User: The target is a PD-(D/E)XK nuclease family transposase from Eubacteriales.

Target sequence: MDVAKEEIVKTEELETRYERYKSILKDLTIMSDVFMRNVFKKRECTEYVLQVIMNKKDLKVIDQVLQKDYKNLQGVQLFWTVARDSEGKQMDVEIQQDNEGASPKRARYHSGLMDMNTLNPGQDFDELPESYVIFITRDDALGYGLPIYHIDRKIEEVSENFKDEAHIIYVNSKKQEDTRIRQTDA

Starting nanobody, numbered sequentially along the chain: EVQLQASGGGLVQAGGSLRLSCAASGSSFHIIGMAWYRQSPGKERELVAKSFFTRTTYADSVKGRFTISNDAAKNTVDLQMNSLKPEDTAVYYCNAEVFVRVGEDYVDEDVWGQGTQVTVSS

The predicted pose of the binder on its target:
């Protein structure tokens, strides 16, 4: 396949994925930091949000920890919701109101914190579970006009995923919401 | 406070149809789910159909016969019940899971409406 054909196929695949995610994210209700924090207090709601973001309807949350503060992170309050699914995957979900709170290096730091808190002394590194750092941002933090971004490391020379099972997802929460379930505020 | 008003029950012959409606009212709330339950005398209340955000689920005994639908403009959830059987005779209750705004936070509430009798004669 010549280079022009490969670029056309990649573009068509990306547009198909984009339209699918637009359809799925339409179901996601993201109004405010306060509201979403309360949504993540209920395991059923967390499970729904992750099923939407991960595009996996049978995703089942088996464990969830709410964290309110991480003082040594940046000297600011940081709300963590860490969930684990039935396959053992760990998902950190962060709601950020500004782009600086969702920088790529912050995502890397959160990934490292999860690994450090998951692996006990004496365990093999192969026991690290698959992990996700998910930023739900008010605006398009990465700036390419997409509703969702999936970031994985690649081996550049062969264009293959590095398969370290560490993933980052950015969700742009500016989509118009479905109002069927939601009641208007007074 | 959030209130639910159920309506649409009644007497119908087997094979007939009924449409139940549940309307939510109140101030400063968001609905995350609405559901229909039913209860026959001497039995436990059972889920019939549920709308959670934009997803729906049904009890196996009613799949293909009942349809839950939403009207966002009226904050209502309807249950269309077709091909009714005597076994569907029960008091039907609507239920909503809501977040009610209180100051800078939300309170999680599970709200129930009054029952409406559905009777299916043979």
């Amino acid at each position: 396949m010549d280079v022009a054909k490969e670029e056309i196929v990649k573009t068509e695949e990306l547009e198909t994925r984009y339209e699918r995610y637009k359809s799925i994210l339409k179901d996601l209700t993201i109004m405010s930091d306060v509201f979403m924090r309360n949504v993540f207090k209920k395991r059923e709601c967390t499970e729904y949000v992750l099923q939407v973001i991960m595009n996996k309807k049978d995703l089942k949350v088996i464990d969830q920890v709410l964290q309110k503060d991480y003082k040594n992170l940046q000297g600011v309050q940081l709300f963590w919701t860490v969930a684990r699914d039935s396959e053992g995957k760990q998902m950190d979900v962060e709601i950020q109101q500004d782009n600086e709170g969702a920088s790529p290096k912050r995502a890397r730091y959160h990934s490292g914190l999860m690994d450090m808190n998951t692996l006990n002394p004496g365990q093999d590194f192969d026991e690290l579970p698959e992990s996700y750092v998910i930023f739900i941002t008010r605006d398009d933090a990465l700036g390419y006009g997409l509703p969702i971004y999936h970031i994985d490391r690649k081996i550049e020379e062969v264009s293959e995923n590095f398969k370290d099972e560490a993933h980052i997802i950015y969700v742009n929460s500016k989509k118009q919401e479905d109002t069927r379930i939601r009641q208007t505020d007074a | 406070e959030v209130q639910l008003q159920a309506s649409g029950g009644g007497l119908v012959q087997a094979g007939g149809s009924l449409r139940l409606s549940c309307a939510a009212s109140g101030s400063s709330f968001h609905i995350i789910g609405m559901a229909w339950y039913r209860q026959s005398p001497g039995k436990e209340r059972e889920l019939v159909a549920k709308s959670f955000f934009t997803r729906t689920t049904y009890a196996d005994s009613v799949k293909g016969r009942f349809t839950i639908s939403n009207d966002a403009a009226k904050n209502t959830v309807d249950l269309q019940m077709n091909s009714l059987k005597p076994e569907d005779t029960a008091v039907y209750y609507c239920n909503a899971e809501v977040f009610v705004r209180v100051g800078e936070d939300y309170v999680d509430e599970d709200v129930w409406g009054q029952g409406t009798q559905v009777t299916v004669s043979s």

All structures and binding outcomes here come from computational prediction, not measurement.

The first step makes two replacements in the binder, F to L at position 53 in CDR2 and Y to G at position 106 in CDR3. F53 rests against target Y48, and Y106 against target V34, F35 and N38. What happens?

Expert: The variant comes out behind the starting design in the prediction. It has no reliable modelled placement, so its contacts are unknown. Removing two aromatic rings probably sacrifices useful packing, though either replacement could be responsible.

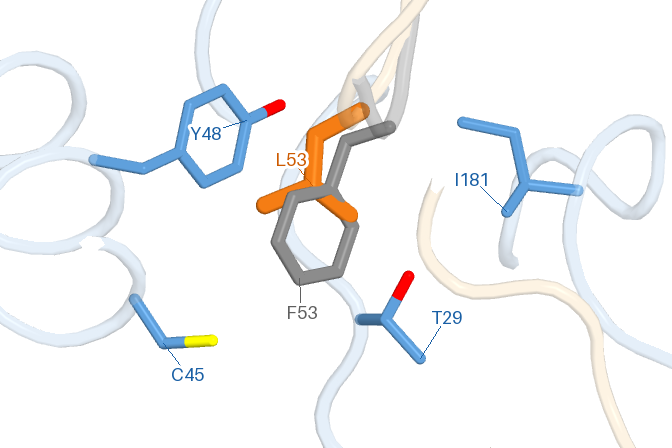
F to L at binder position 53, overlaid on the earlier pose near target C45 and Y48, with the old side chain gray, the new one orange and target residues blue. Throughout, dashed lines are the polar contacts of just the one model drawn; some don't hold up in repeat predictions, and the text doesn't count them.

User: What about H to F at position 30 in CDR1, with F to I at position 53? Binder H30 touches target F35, and binder F53 touches target Y48.

Expert: This pair is inferior to the start by the score, and its pose is uncertain. Isoleucine is hydrophobic but may be a poor substitute for a flat ring beside target Y48. The effect at position 30 cannot be separated out.

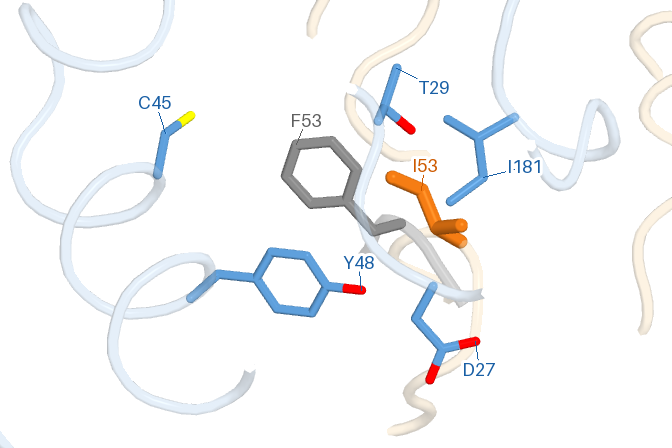
F to I at binder position 53, overlaid on the earlier pose near target C45 and Y48.

User: Suppose we try S to D at position 27, F to Y at position 29 and F to Y at position 53. In CDR1, S27 grazes target A186 and F29 grazes target Q183 and T184, while F53 meets target Y48.

Expert: That is expected to be a weaker binder, with no dependable pose. Both rings survive, but all three replacements add polarity, which may be costly if a hydroxyl or charge is buried without a partner.

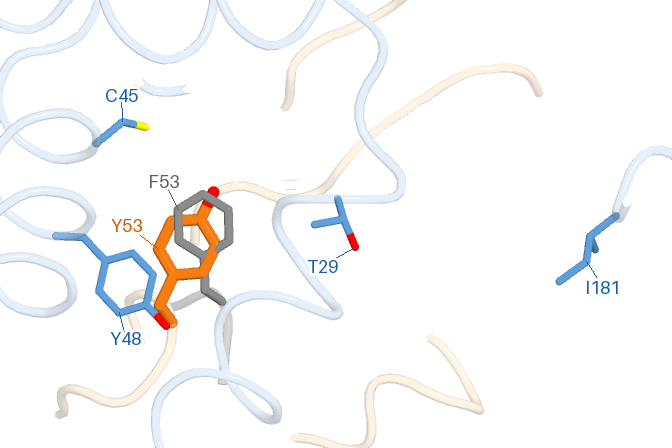
F to Y at binder position 53, with target C45, Y48 and I181.

User: How about K to F at position 50, T to V at position 54 and Y to H at position 106? In CDR2, K50 forms a salt bridge with target E44 and T54 touches target D27. Y106 lies against target V34, F35 and N38.

Expert: The combination is predicted to be harmful, so the start remains the current lead. No trustworthy pose emerges. Plausible costs are the lost salt bridge, a nonpolar valine beside target D27 and a smaller ring at binder position 106.

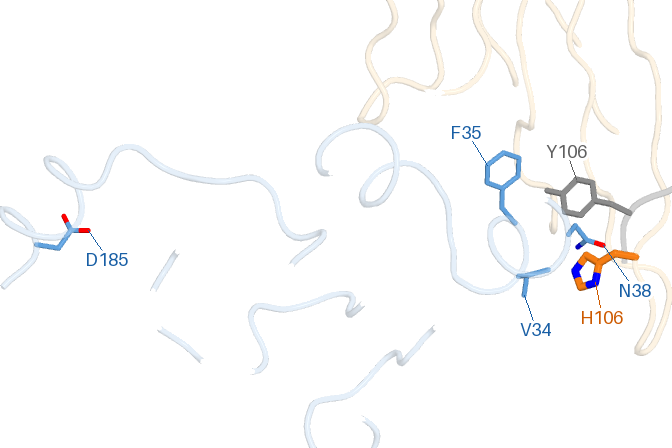
Y to H at binder position 106, with target V34, F35 and N38.

User: Next come T to S at position 54 and D to Y at position 108. Binder T54 sits against target D27, and D108 in CDR3 touches target K42 and forms a salt bridge with it. How does that fare?

Expert: The modelled interface improves, and both replacements enter the current lead. Binder S54 hydrogen-bonds to target D27 through its side chain and backbone, while binder Y108 lies against target K42. Binder H30 also gains target Q183 and binder I32 gains target F35, although binder F99 loses target K42. Serine may approach the aspartate more easily, and a ring can cover lysine's hydrocarbon stem, but neither replacement is tested alone.

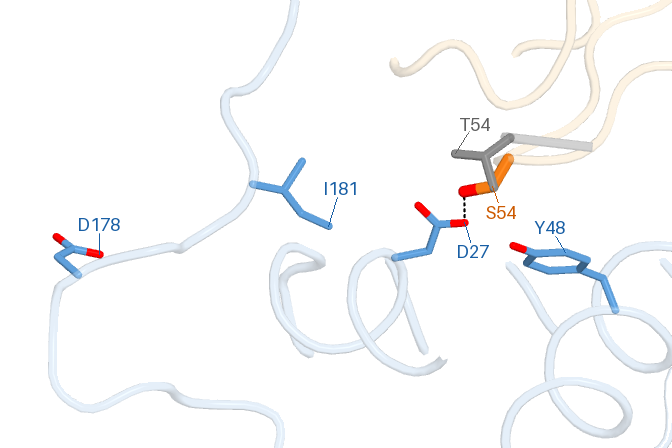
T to S at binder position 54, with target D27 and Y48.

User: From there, take S to A at position 28, I to R at position 31 and F to Q at position 99. Binder S28 brushes target T184 and D185, and I31 now lacks a stable contact. F99 in CDR3 touches target F35, N38, V39 and C45.

Expert: The variant falls far behind the current lead in the prediction and cannot be placed reliably. Putting polar glutamine on a largely hydrophobic patch is the likeliest cause, though the CDR1 replacements may contribute.

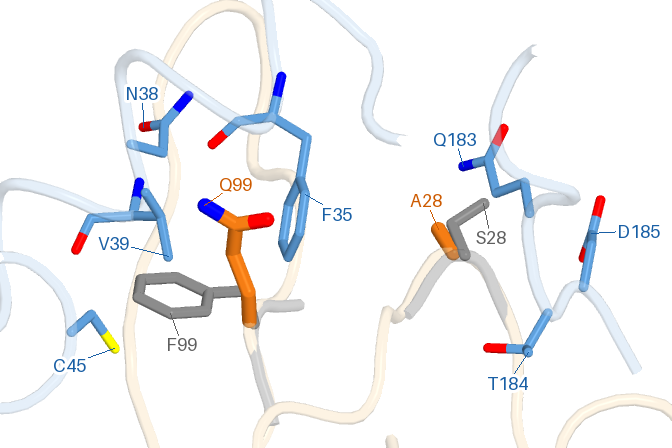
F to Q at binder position 99 and S to A at position 28, overlaid on the earlier pose near target F35, V39, T184 and D185.

User: And H to V at position 30 with F to R at position 52? Binder H30 contacts target F35 and Q183, while F52 in CDR2 covers target E44, C45 and Y48.

Expert: A much weaker binder is expected, and the pose is unresolved. Arginine could in principle pair with target E44, but probably cannot replace the ring against target C45 and Y48. Valine may also be too short at binder position 30.

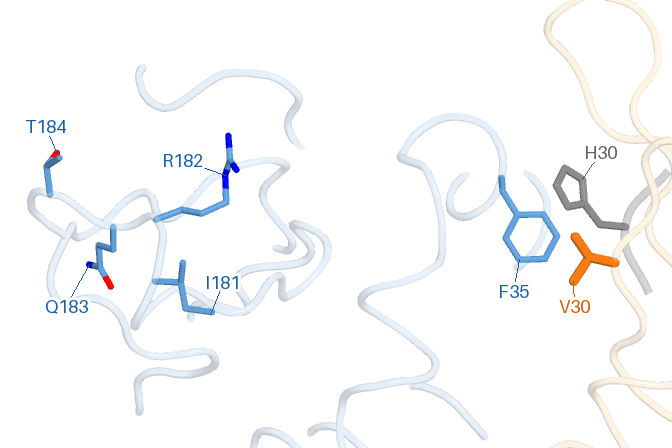
H to V at binder position 30, with target F35 and Q183.

User: Consider S to A at position 27, F to L at position 53 and Y to F at position 106. Binder S27 skims target A186, and F53 now contacts target M31, C45 and Y48. Y106 touches target V34 and N38, with a backbone hydrogen bond to the latter.

Expert: These are far inferior by the score, with no credible pose to inspect. Leucine at binder position 53 again accompanies a loss, suggesting that the ring matters. The hydroxyls removed at the other two positions could matter too.

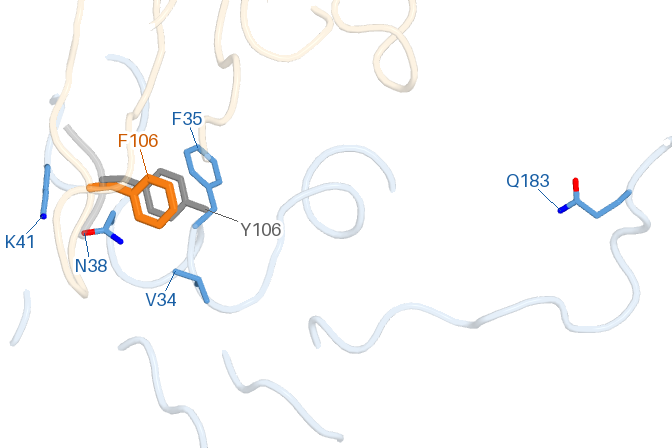
Y to F at binder position 106, with target V34, N38 and K41.

User: What follows from H to L at position 30 and I to Q at position 31? Binder H30 leans on target F35 and Q183, while I31 has no consistent partner.

Expert: This pair comes out ahead in the prediction and is carried forward. The pose shifts, with binder L30 against target V34 and F35 and binder Q31 just reaching target F35. Binder F53 gains target F35 and V39, and binder I32 gains target C45. Binder I32 and F99 lose target F35, and binder D105 loses its hydrogen bond to target N38. Leucine plausibly suits its hydrophobic neighbours, but the benefit may come from the overall rearrangement.

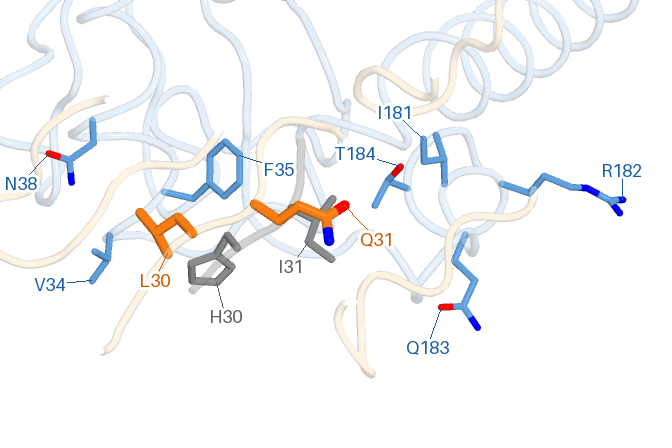
H to L at binder position 30 and I to Q at position 31, with target V34, F35 and R182.

User: In CDR3, what about D to V at position 105 and Y to R at position 106? Binder D105 forms a salt bridge with target K41. Y106 touches target V34 and N38 and has a backbone hydrogen bond to target K41.

Expert: They are predicted to be very harmful, and the binder's placement becomes uncertain. Trading a negative charge for a positive one near target K41 probably turns attraction into repulsion, and the tyrosine ring is lost as well.

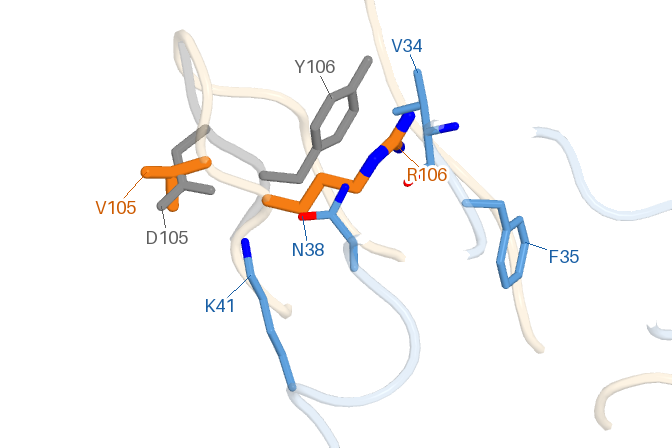
D to V at binder position 105 and Y to R at position 106, overlaid on the earlier pose near target V34, N38 and K41.

User: Now take I to F at position 32, G to A at position 33 and V to A at position 98. Binder I32 in CDR1 touches target C45, while its neighbour G33 and V98 in CDR3 make no lasting target contact.

Expert: The result is expected to be a stronger binder, and all three join the current lead. Binder F32 spans target F35 and C45, while neither alanine has a regular partner. Binder F29 now rests on target T184 with a backbone-to-backbone hydrogen bond, and binder Q31 hydrogen-bonds to target R182. The larger ring may fill the hydrophobic patch better, though the alanines could help by shaping the loops.

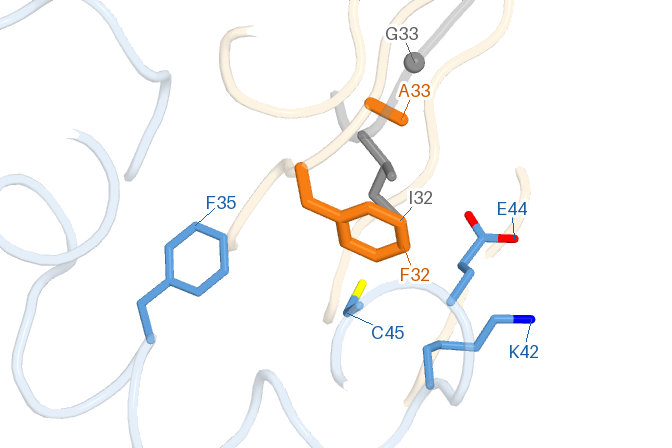
I to F at binder position 32 and G to A at position 33, with target F35 and C45.

User: How do F to A at position 99 and Y to F at position 108 compare? Binder F99 now reaches target F35, N38, V39, K41, K42 and C45, and Y108 lies along target K42.

Expert: The modelled interface deteriorates sharply. Binder A99 holds no stable contact, whereas binder F108 touches target N38 and K42. Binder F53 trades target V39 for I181, and binder E97 gains a salt bridge with target K42. Hydrogen bonds from binder Q31 to target R182 and from binder N70 to the target R180 backbone disappear. The space left by the ring at position 99 is probably the main cost.

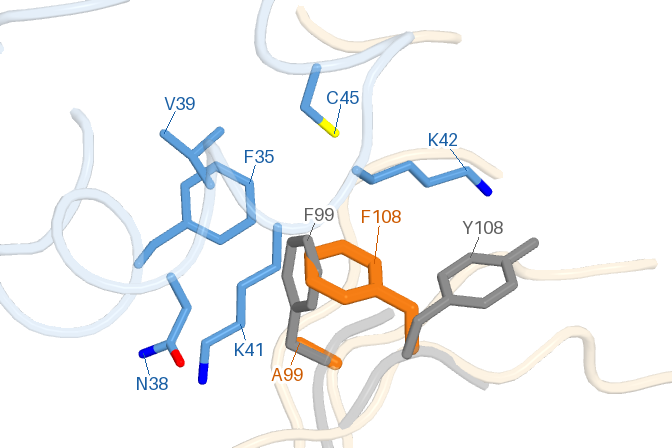
F to A at binder position 99 and Y to F at position 108, with target F35, N38, V39 and K42.

User: What of F to G at position 32 and F to D at position 53? Binder F32 contacts target F35 and C45, and F53 contacts target M31, F35, V39, C45 and Y48.

Expert: This variant trails far behind in the prediction and has no convincing pose. Glycine likely leaves a cavity, while aspartate would bring a charge into hydrophobic surroundings.

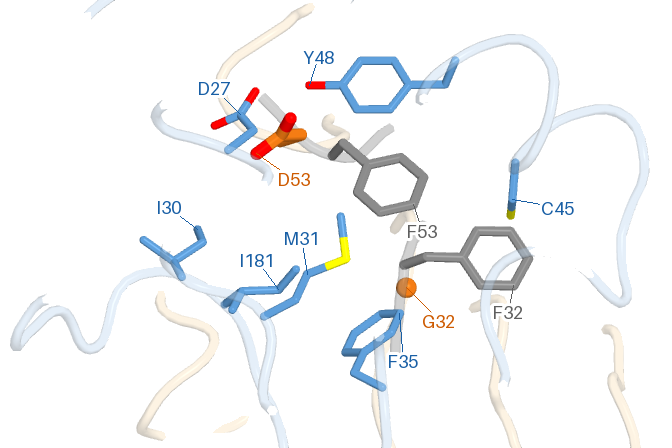
F to G at binder position 32 and F to D at position 53, overlaid on the earlier pose near target M31, F35, C45 and Y48.

User: Suppose we make S to V at position 27 and F to Q at position 32. Binder S27 only grazes target T184, while F32 sits against target F35 and C45.

Expert: The pair is markedly inferior by the score. Binder V27 still just brushes target T184, but binder Q32 finds no steady partner. Binder Q31 loses its packing and backbone pairing with target R182, and binder F99 loses target K42. Binder F52 gains target C45, and binder S54 gains a backbone hydrogen bond to target D27. With little changing at position 27, the lost hydrophobic contact at 32 seems the likelier cause.

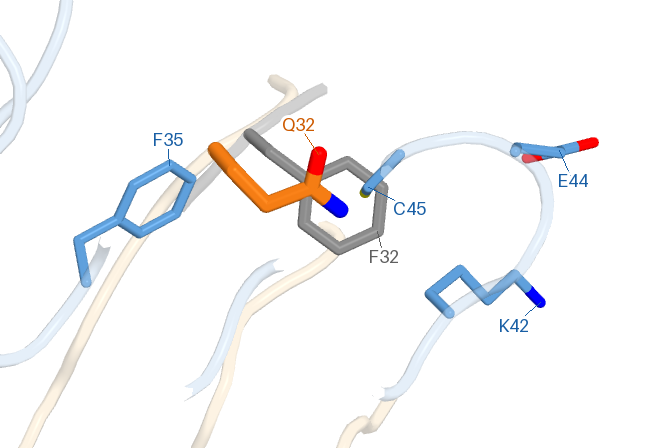
F to Q at binder position 32, with target F35 and C45.

User: And L to T at position 30 with D to S at position 105? Binder L30 touches target V34 and F35, and D105 has its salt bridge with target K41.

Expert: The prediction is for a much weaker binder. Binder T30 keeps target F35 but loses V34, and binder S105 has no stable contact. The backbone pairing of binder F29 with target T184 disappears, as do the hydrogen bonds from binder Q31 to target R182. Shorter reach at position 30 and the missing charge at 105 may both contribute.

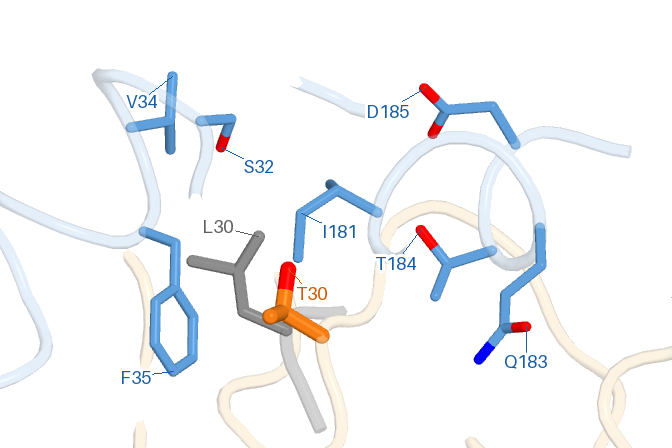
L to T at binder position 30, with target V34 and F35.

User: Which design is best overall, and what does this target want?

Expert: The best is the current lead, carrying L30, Q31, F32, A33, S54, A98 and Y108. It comes out far ahead of the start in the prediction, with a confidently modelled interface.

Final sequence: EVQLQASGGGLVQAGGSLRLSCAASGSSFLQFAMAWYRQSPGKERELVAKSFFSRTTYADSVKGRFTISNDAAKNTVDLQMNSLKPEDTAVYYCNAEAFVRVGEDYVYEDVWGQGTQVTVSS

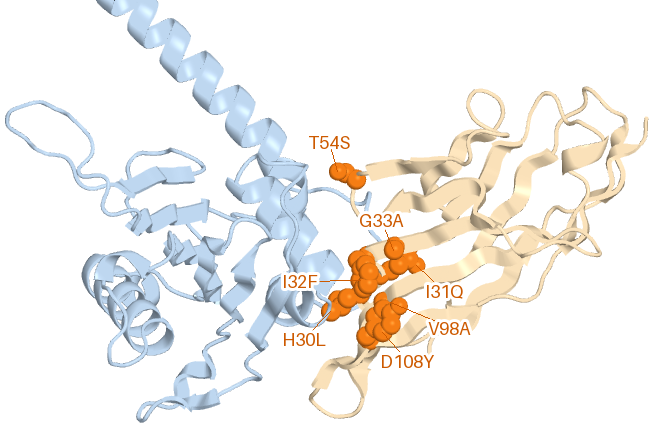
The whole final complex, with the target pale blue, the binder pale orange and side chains that differ from the start as orange spheres.

The predictions favor a hydrophobic core against the target's helical surface at V34, F35, V39, C45 and Y48. The binder supplies phenylalanines at 32, 52, 53 and 99, with leucine at 30. Tyrosines at binder positions 106 and 108 cover target V34 and N38, and target K42, respectively.

Around that core, they favor matched polar groups: binder S54 with target D27 and Y48, binder R55 with target Q51, and binder D105 with target K41. Binder F29 and Q31 pair through their backbones with the target's loop at T184 and R182.

They disfavor shrinking the core rings or making them polar or charged, removing the negative charge at binder position 105, and replacing binder Y106. Even conservative swaps at binder F53 appear only in variants that score worse. Because every step combines replacements, these preferences for individual positions remain inferences.